# Shaping a minibinder against a glyoxalase-family protein

The target is a bacterial glyoxalase/bleomycin resistance/dioxygenase family protein.

Target sequence: MIERLRQVFVHAHNLHEQCRFYETLGFKLRFRDGDRWAQFDTGDASFALAGDEEALGAAPGEWLPVFQVPSLDVSMTEARAAGGTVGDVRDMGDHGRTVRVTDNAGASFALFQPA

Starting binder sequence: NKTIKVRVRLPPKPGGKPTEIEYTLPGEPPKTFNNEDELKEYLKDDPELFFRIMRRVREKRREYYQ

Backbone model:
């Protein structure tokens, strides 16, 4: 069901300044998309700073792991049945579809189905 | 700043697909593709970068055909 941990992102309200923080610690910035997104090269799973519009409802400073699934709709149904809360699907076109899930104990993460 | 740079070649009539897409990552040489399908295949393991490039492609198409 779960294919892999794809990415971890954090909601960075002040993305430019936070980018400098991680670069100072030796994280290798791969690219930015203005103040919307900064992606670092951290191996098989990526690390990213997400601007306000990209944070999938995460609060500033909140981290969300992103798990890749073969079927978002199946995983959403299973999450609800297991006592979780499922947010609104974000359709990202050629990138895929993603959704925030909160488990039965209040821990949040994202599911991603590639296009 | 280290924002990706994107250049596109577009046909004169609206609705046509790009005939050239070029992107440049910070500190790297430009990479050029003949169409969106070539770009997608090249970046199949990097869908976030593909998404960000295509967002800029769509912005440039919107501006060009205004």
């Amino acid at each position: 069901m779960i294919e892999r941990l794809r990415q971890v992102f954090v909601h960075a309200h002040n993305l430019h300044e936070q980018c400098r923080f991680y670069e100072t610690l030796g994280f290798k910035l791969r690219f930015r998309d203005g103040d919307r997104w900064a992606q670092f090269d951290t191996g098989d799973a990526s690390f990213a700073l997400a601007g306000d519009e990209e944070a999938l409802g995460a609060a500033p400073g909140e981290w969300l792991p992103v798990f890749q699934v073969p079927s978002l709709d199946v995983s959403m149904t299973e999450a609800r049945a297991a006592g979780g809360t499922v947010g609104d699907v974000r359709d990202m076109g050629d990138h895929g579809r993603t959704v925030r899930v909160t488990d039965n104990a209040g821990a949040s993460f994202a599911l991603f189905q590639p296009a | 700043n280290k924002t990706i740079k994107v250049r596109v070649r577009l046909p004169p009539k609206p609705g046509g697909k790009p005939t050239e897409i070029e992107y440049t990552l910070p500190g790297e040489p430009p990479k050029t593709f003949n169409n969106e399908d070539e770009l997608k295949e090249y970046l199949k393991d990097d869908p976030e970068l593909f998404f960000r490039i295509m967002r800029r492609v769509r912005e440039k198409r919107r501006e060009y055909y205004q």

All structures and binding effects described here are computed predictions, not measurements.

## The N-terminal loop

Q: How would p.Asn1Ser with p.Thr3Asp change the binder's predicted engagement with the target?

A: It strengthens engagement, and this design becomes the template for further substitutions. Loop position 1 makes no steady contact either way, and Asp3 keeps threonine's hydrogen bond to the backbone of target Gly34. Binder Leu25 now rests on target Phe31, but neither substitution can be credited alone.

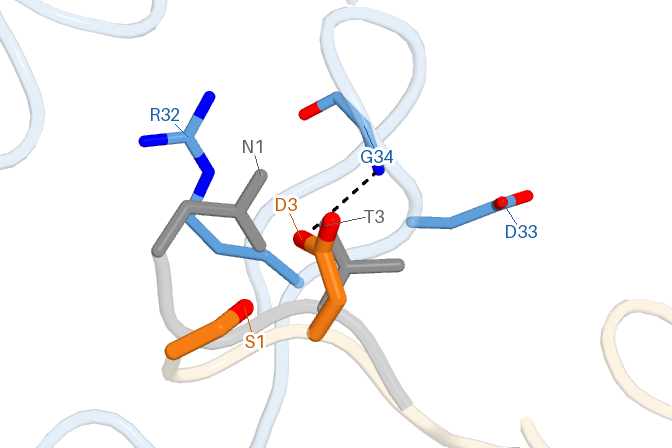
p.Asn1Ser and p.Thr3Asp near target Arg32, Asp33 and Gly34, with old side chains gray, new ones orange and target residues blue. In every panel, a dashed line is a polar contact in that particular model; a bond that most other predictions lack is treated as absent in the text.

Q: Is the p.Ile4Phe variant predicted to be the better binder?

A: No, it is comparable, and the template stays. Like isoleucine, this loop phenylalanine lies against target Phe31 and forms a backbone hydrogen bond with Arg32. It also reaches target Asp33, without evident benefit.

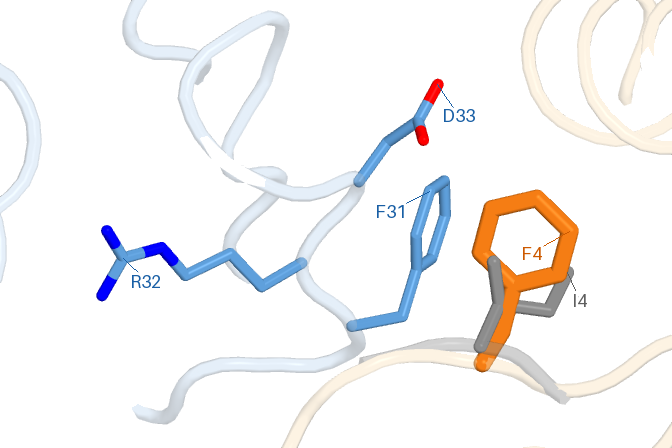
p.Ile4Phe beside target Phe31, Arg32 and Asp33.

## The helices

Q: Would p.Lys40Arg with p.Phe51Val strengthen the binder's modelled grip?

A: No, binding stays roughly where it was, as does the template. In helix 1, Arg40 forms a salt bridge with target Asp94, which lysine only grazed. In helix 2, the smaller Val51 still touches target His95 but loses Met92.

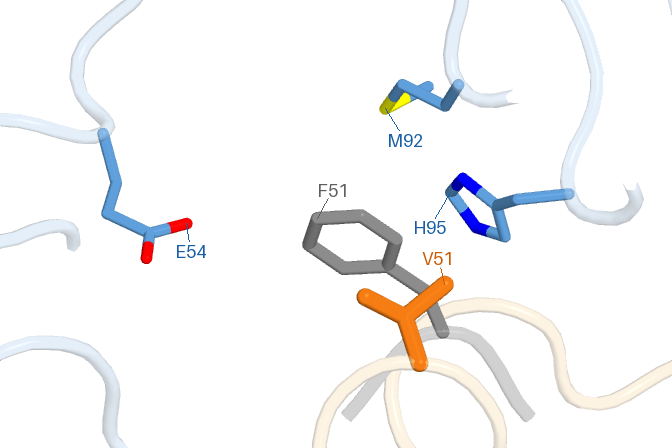
p.Phe51Val near target Glu54, Met92 and His95.

Q: How would p.Glu48Asp with p.Arg52His, both in helix 2, change predicted engagement?

A: It strengthens engagement, giving a new template. Glu48 lay against target Trp37 and His95; the shorter Asp48 forms a salt bridge with target Arg6 and hydrogen bonds with Gln7, Gln39 and His95. His52 gives up arginine's salt bridges to target Asp33 and Glu54, but hydrogen-bonds to Asp33 and stays against Phe31 and Trp37. Compact polar groups may fit better here, though this step cannot separate their contributions.

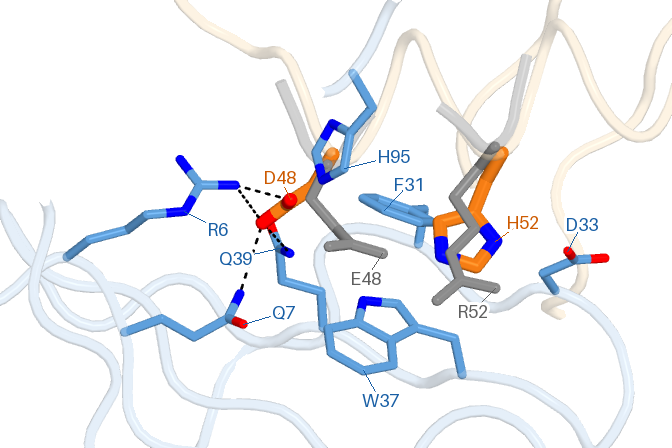
p.Glu48Asp and p.Arg52His among target Arg6, Gln7, Phe31, Asp33, Trp37, Gln39 and His95.

Q: Is the variant with p.Asp48Glu and p.His52Leu predicted to bind better?

A: No, far worse, so it is dropped. Glu48 keeps the bridge to target Arg6 but loses the bonds to Gln7 and Gln39. Leu52 touches the same target residues as histidine, yet cannot hydrogen-bond to Asp33. Either polar loss could matter.

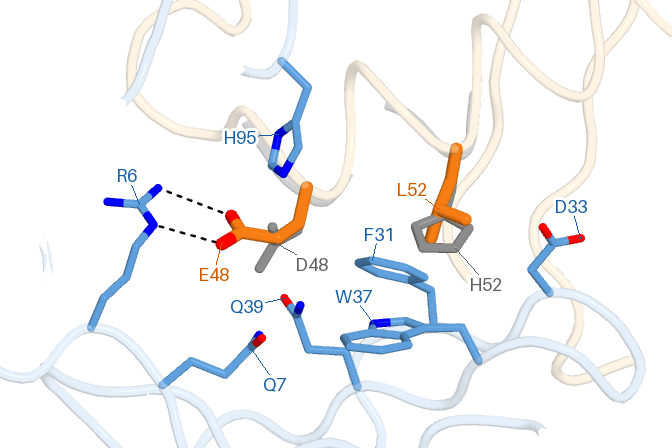
p.Asp48Glu and p.His52Leu among target Arg6, Gln7, Asp33, Trp37 and Gln39.

Q: Would p.His52Tyr alone tighten the predicted grip?

A: No, it weakens it, and His52 stays. Tyrosine still lies against target Phe31, Asp33 and Trp37, but the hydrogen bond to Asp33 disappears. This suggests that a ring is not enough: the position also needs a well-placed donor.

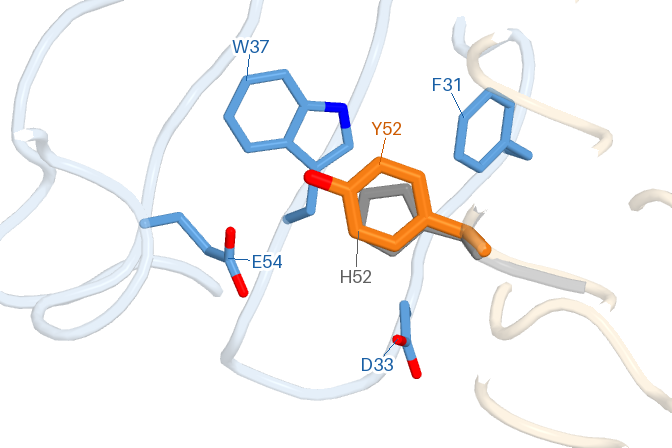
p.His52Tyr beside target Phe31, Asp33 and Trp37.

Q: How would p.Asp48Glu with p.Phe51Glu change modelled engagement?

A: It weakens engagement greatly, and the template stands. Glu48 keeps target Arg6 but loses the hydrogen bonds to Gln7, Gln39 and His95. Glu51 remains against target Met92 and His95 and bridges to Arg90, but brings negative charge near Glu54, which may offset the new bridge.

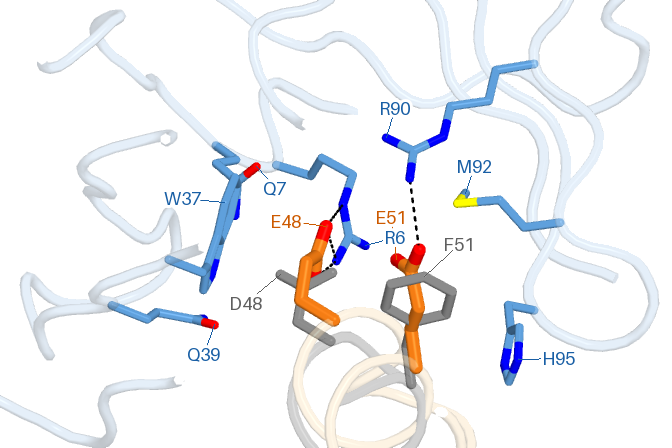
p.Asp48Glu and p.Phe51Glu near target Arg6, Gln7, Gln39, Arg90, Met92 and His95.

## The loops and their helical neighbours

Q: Is the variant with p.Asp3Tyr and p.Phe51Asn predicted to be the better binder?

A: No, far worse, and it is set aside. Tyr3 merely leans on target Arg32 and Gly34, where Asp3 has been forming a salt bridge with Arg32. Asn51 hydrogen-bonds to target His95 but leaves Met92, while binder Pro47 and Asp48 lose their bonds to His95. Asparagine may be disturbing its neighbours, though its effect is not isolated.

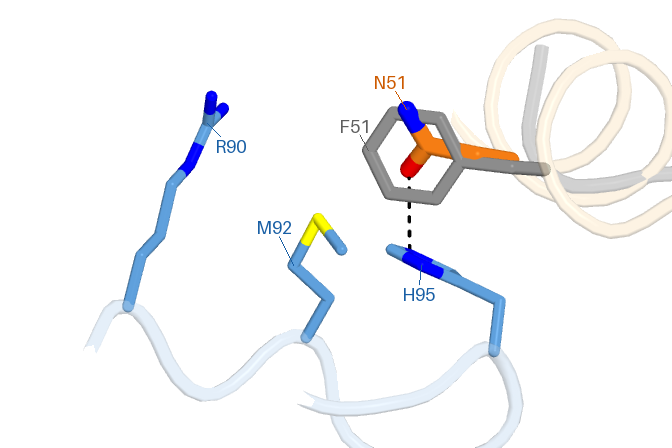
p.Phe51Asn near target Arg90, Met92 and His95.

Q: Would p.Ile4Met strengthen the modelled grip?

A: Yes, and Met4 joins the template. The backbone bond to target Arg32 persists while the side chain shifts from Phe31 to Asp33. Phenylalanine also reached Asp33, so that contact alone does not explain the gain; methionine's flexibility may help.

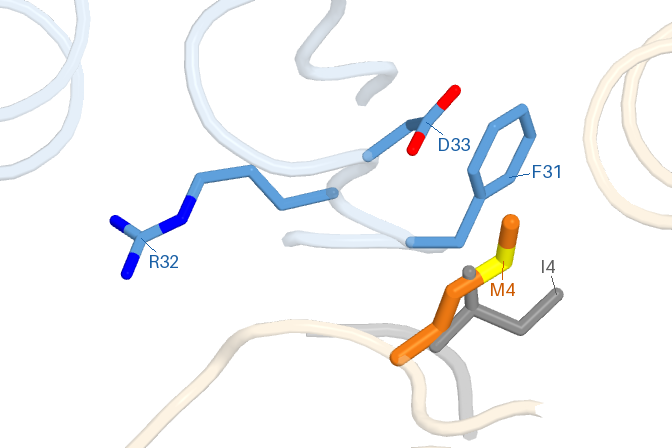
p.Ile4Met beside target Phe31, Arg32 and Asp33.

Q: How would p.Lys2Tyr with p.Asp48Leu change predicted engagement?

A: It weakens engagement, so neither is kept. In the loop, Tyr2 forfeits lysine's salt bridge to target Glu23 and only brushes Leu29 and Arg32. Leu48 rests on target Trp37 and His95, but cannot supply aspartate's salt bridge or hydrogen bonds.

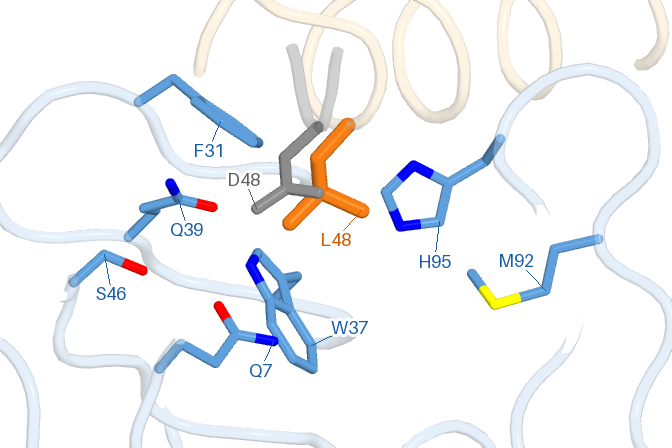
p.Asp48Leu among target Gln7, Trp37, Gln39 and His95.

Q: Is the variant with p.Asp3Glu and p.Tyr42Pro predicted to bind better?

A: No, worse, and the template holds. Glu3 keeps the bridge to target Arg32 and bonds to the Gly34 backbone, but approaches the similarly charged Asp33. Position 42 has no steady target contact either way, although proline could distort helix 1.

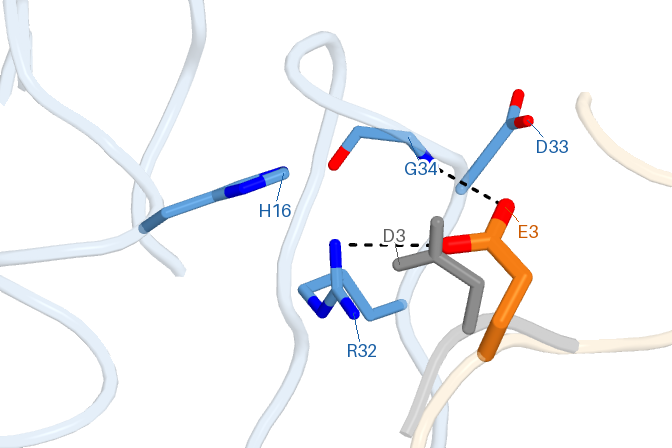
p.Asp3Glu near target Arg32, Asp33 and Gly34.

Q: Would p.Asp46Glu with p.Phe51Tyr strengthen the predicted grip?

A: Yes, and both enter the template. Glu46, in the loop before helix 2, preserves the salt bridge to target Arg30, and Tyr51 preserves the packing against Met92 and His95. Binder Asp3 trades its bridge to target Arg32 for the Gly34 backbone. These contacts neither explain the gain nor show which substitution supplies it.

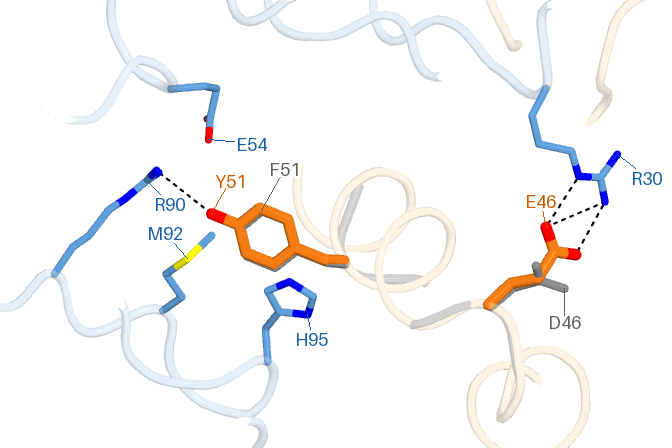
p.Asp46Glu and p.Phe51Tyr with target Arg30, Met92 and His95.

Q: How would p.Glu46Gln with p.His52Leu change modelled engagement?

A: It weakens engagement sharply, and both are discarded. Neutral Gln46 holds target Arg30 by a hydrogen bond instead of a salt bridge, and binder Glu28 loses its own bridge to that arginine. Leu52 stays on target Phe31 and Trp37 but loses Asp33, again pointing to the value of histidine's hydrogen bond.

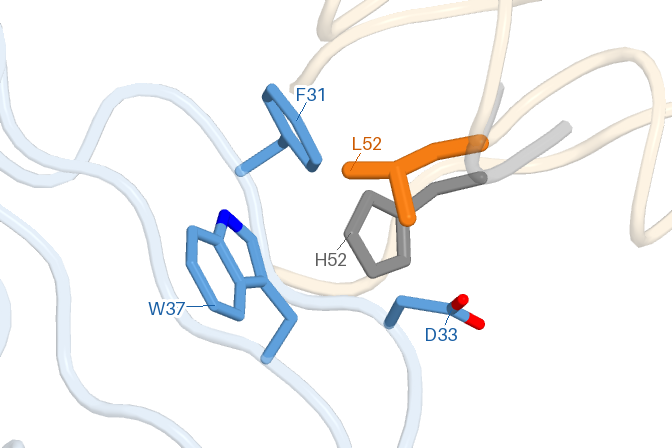
p.His52Leu beside target Phe31, Asp33 and Trp37.

## Charged positions in and beside the helices

Q: Is the p.Lys40Arg variant, on its own, predicted to be the better binder?

A: No, it is comparable, and Lys40 remains. Arginine bridges to target Asp94, where lysine has no steady contact. A salt bridge at the interface's edge may barely repay the cost of displacing water.

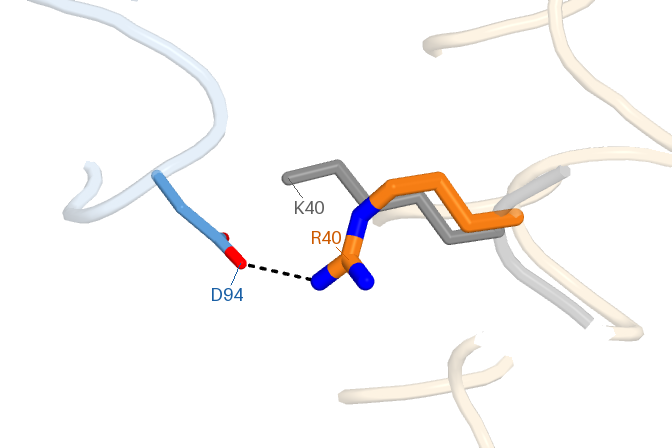
p.Lys40Arg beside target Asp94.

Q: Would p.Arg55Asp with p.Glu59Pro strengthen the modelled grip?

A: No, it weakens it, leaving the template unchanged. Asp55 turns a like-charge encounter with target Arg36 into a salt bridge, but surrenders arginine's bridge to Glu54. Pro59 loses glutamate's bridge to target Arg36 and may also disrupt helix 2.

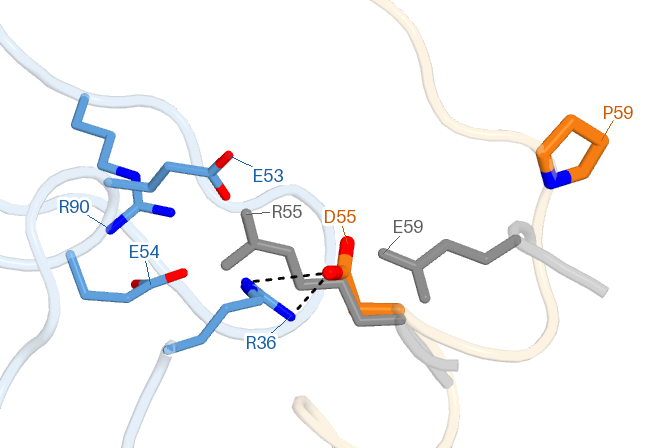
p.Arg55Asp and p.Glu59Pro near target Arg36, Glu54 and Arg90.

Q: How would p.Asp48Glu with p.Arg56Pro change predicted engagement?

A: It weakens engagement, and neither carries forward. Glu48 again retains target Arg6 while losing Gln7 and Gln39. Pro56 abandons arginine's salt bridge to target Asp33 and, lacking a backbone amide hydrogen, probably strains helix 2.

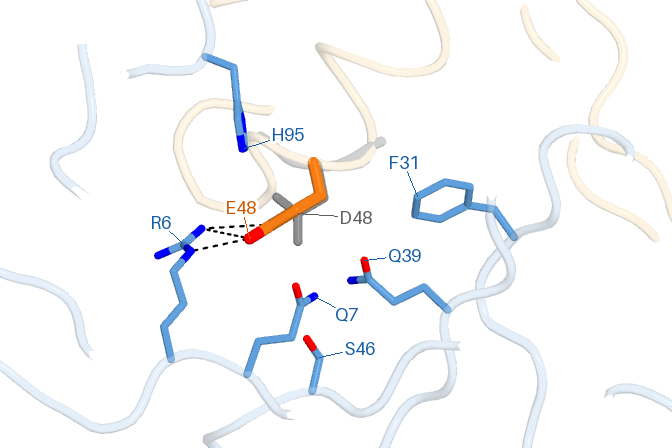
p.Asp48Glu among target Arg6, Gln7, Gln39 and His95.

Q: Is the variant with p.Glu46Tyr and p.Pro47Leu predicted to bind better?

A: No, worse, so the template stays. Tyr46 lies against target Arg30 without a salt bridge, and binder Glu28 loses its bridge too. At the start of helix 2, proline grazed target Arg6 and His95; Leu47 grazes only His95. The lost charge pairing is a plausible cause, though not an isolated one.

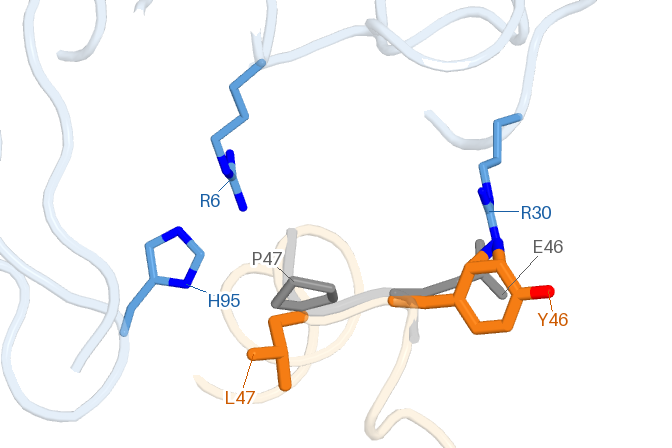
p.Glu46Tyr and p.Pro47Leu near target Arg6, Arg30 and His95.

## What the target wants

The best design carries p.Asn1Ser, p.Thr3Asp, p.Ile4Met, p.Asp46Glu, p.Glu48Asp, p.Phe51Tyr and p.Arg52His. It is predicted to bind far better than the starting design, with a confidently modelled interface.

Final binder sequence: SKDMKVRVRLPPKPGGKPTEIEYTLPGEPPKTFNNEDELKEYLKDEPDLFYHIMRRVREKRREYYQ

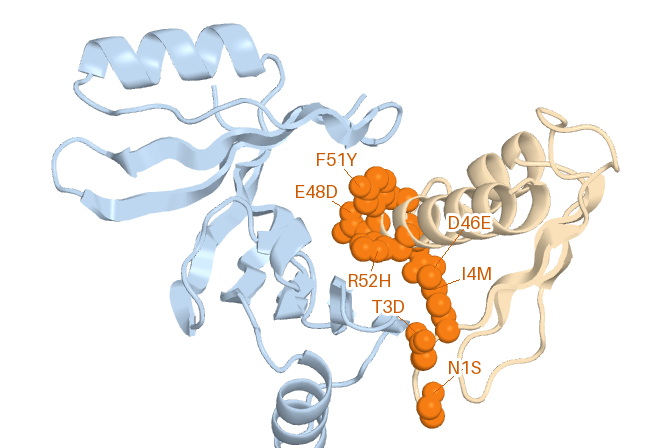
The whole final complex, with the target pale blue, the binder pale orange and side chains that differ from the start as orange spheres.

The predictions favor a compact polar core on binder helix 2. Asp48 offers a short acid to target Arg6, Gln7, Gln39 and His95, while His52 offers a ring to Phe31 and Trp37 and a hydrogen bond to Asp33. Alongside them, binder Leu49 covers target Phe31, and position 51 suits tyrosine against Met92 and His95, with valine apparently tolerated.

Around this core, they favor an acid at binder position 46 for target Arg30, and flexible Met4 with its backbone bonded to target Arg32. Binder Lys2, Arg55, Arg56 and Glu59 pair with target Glu23, Glu54, Asp33 and Arg36, respectively.

They disfavor a longer or nonpolar side chain at 48, leucine or tyrosine at 52, glutamate or asparagine at 51, an uncharged residue at 46, and new prolines within the helices. Most of these warnings rest on paired substitutions, so individual blame is uncertain. An extra salt bridge to target Asp94 brings no predicted benefit.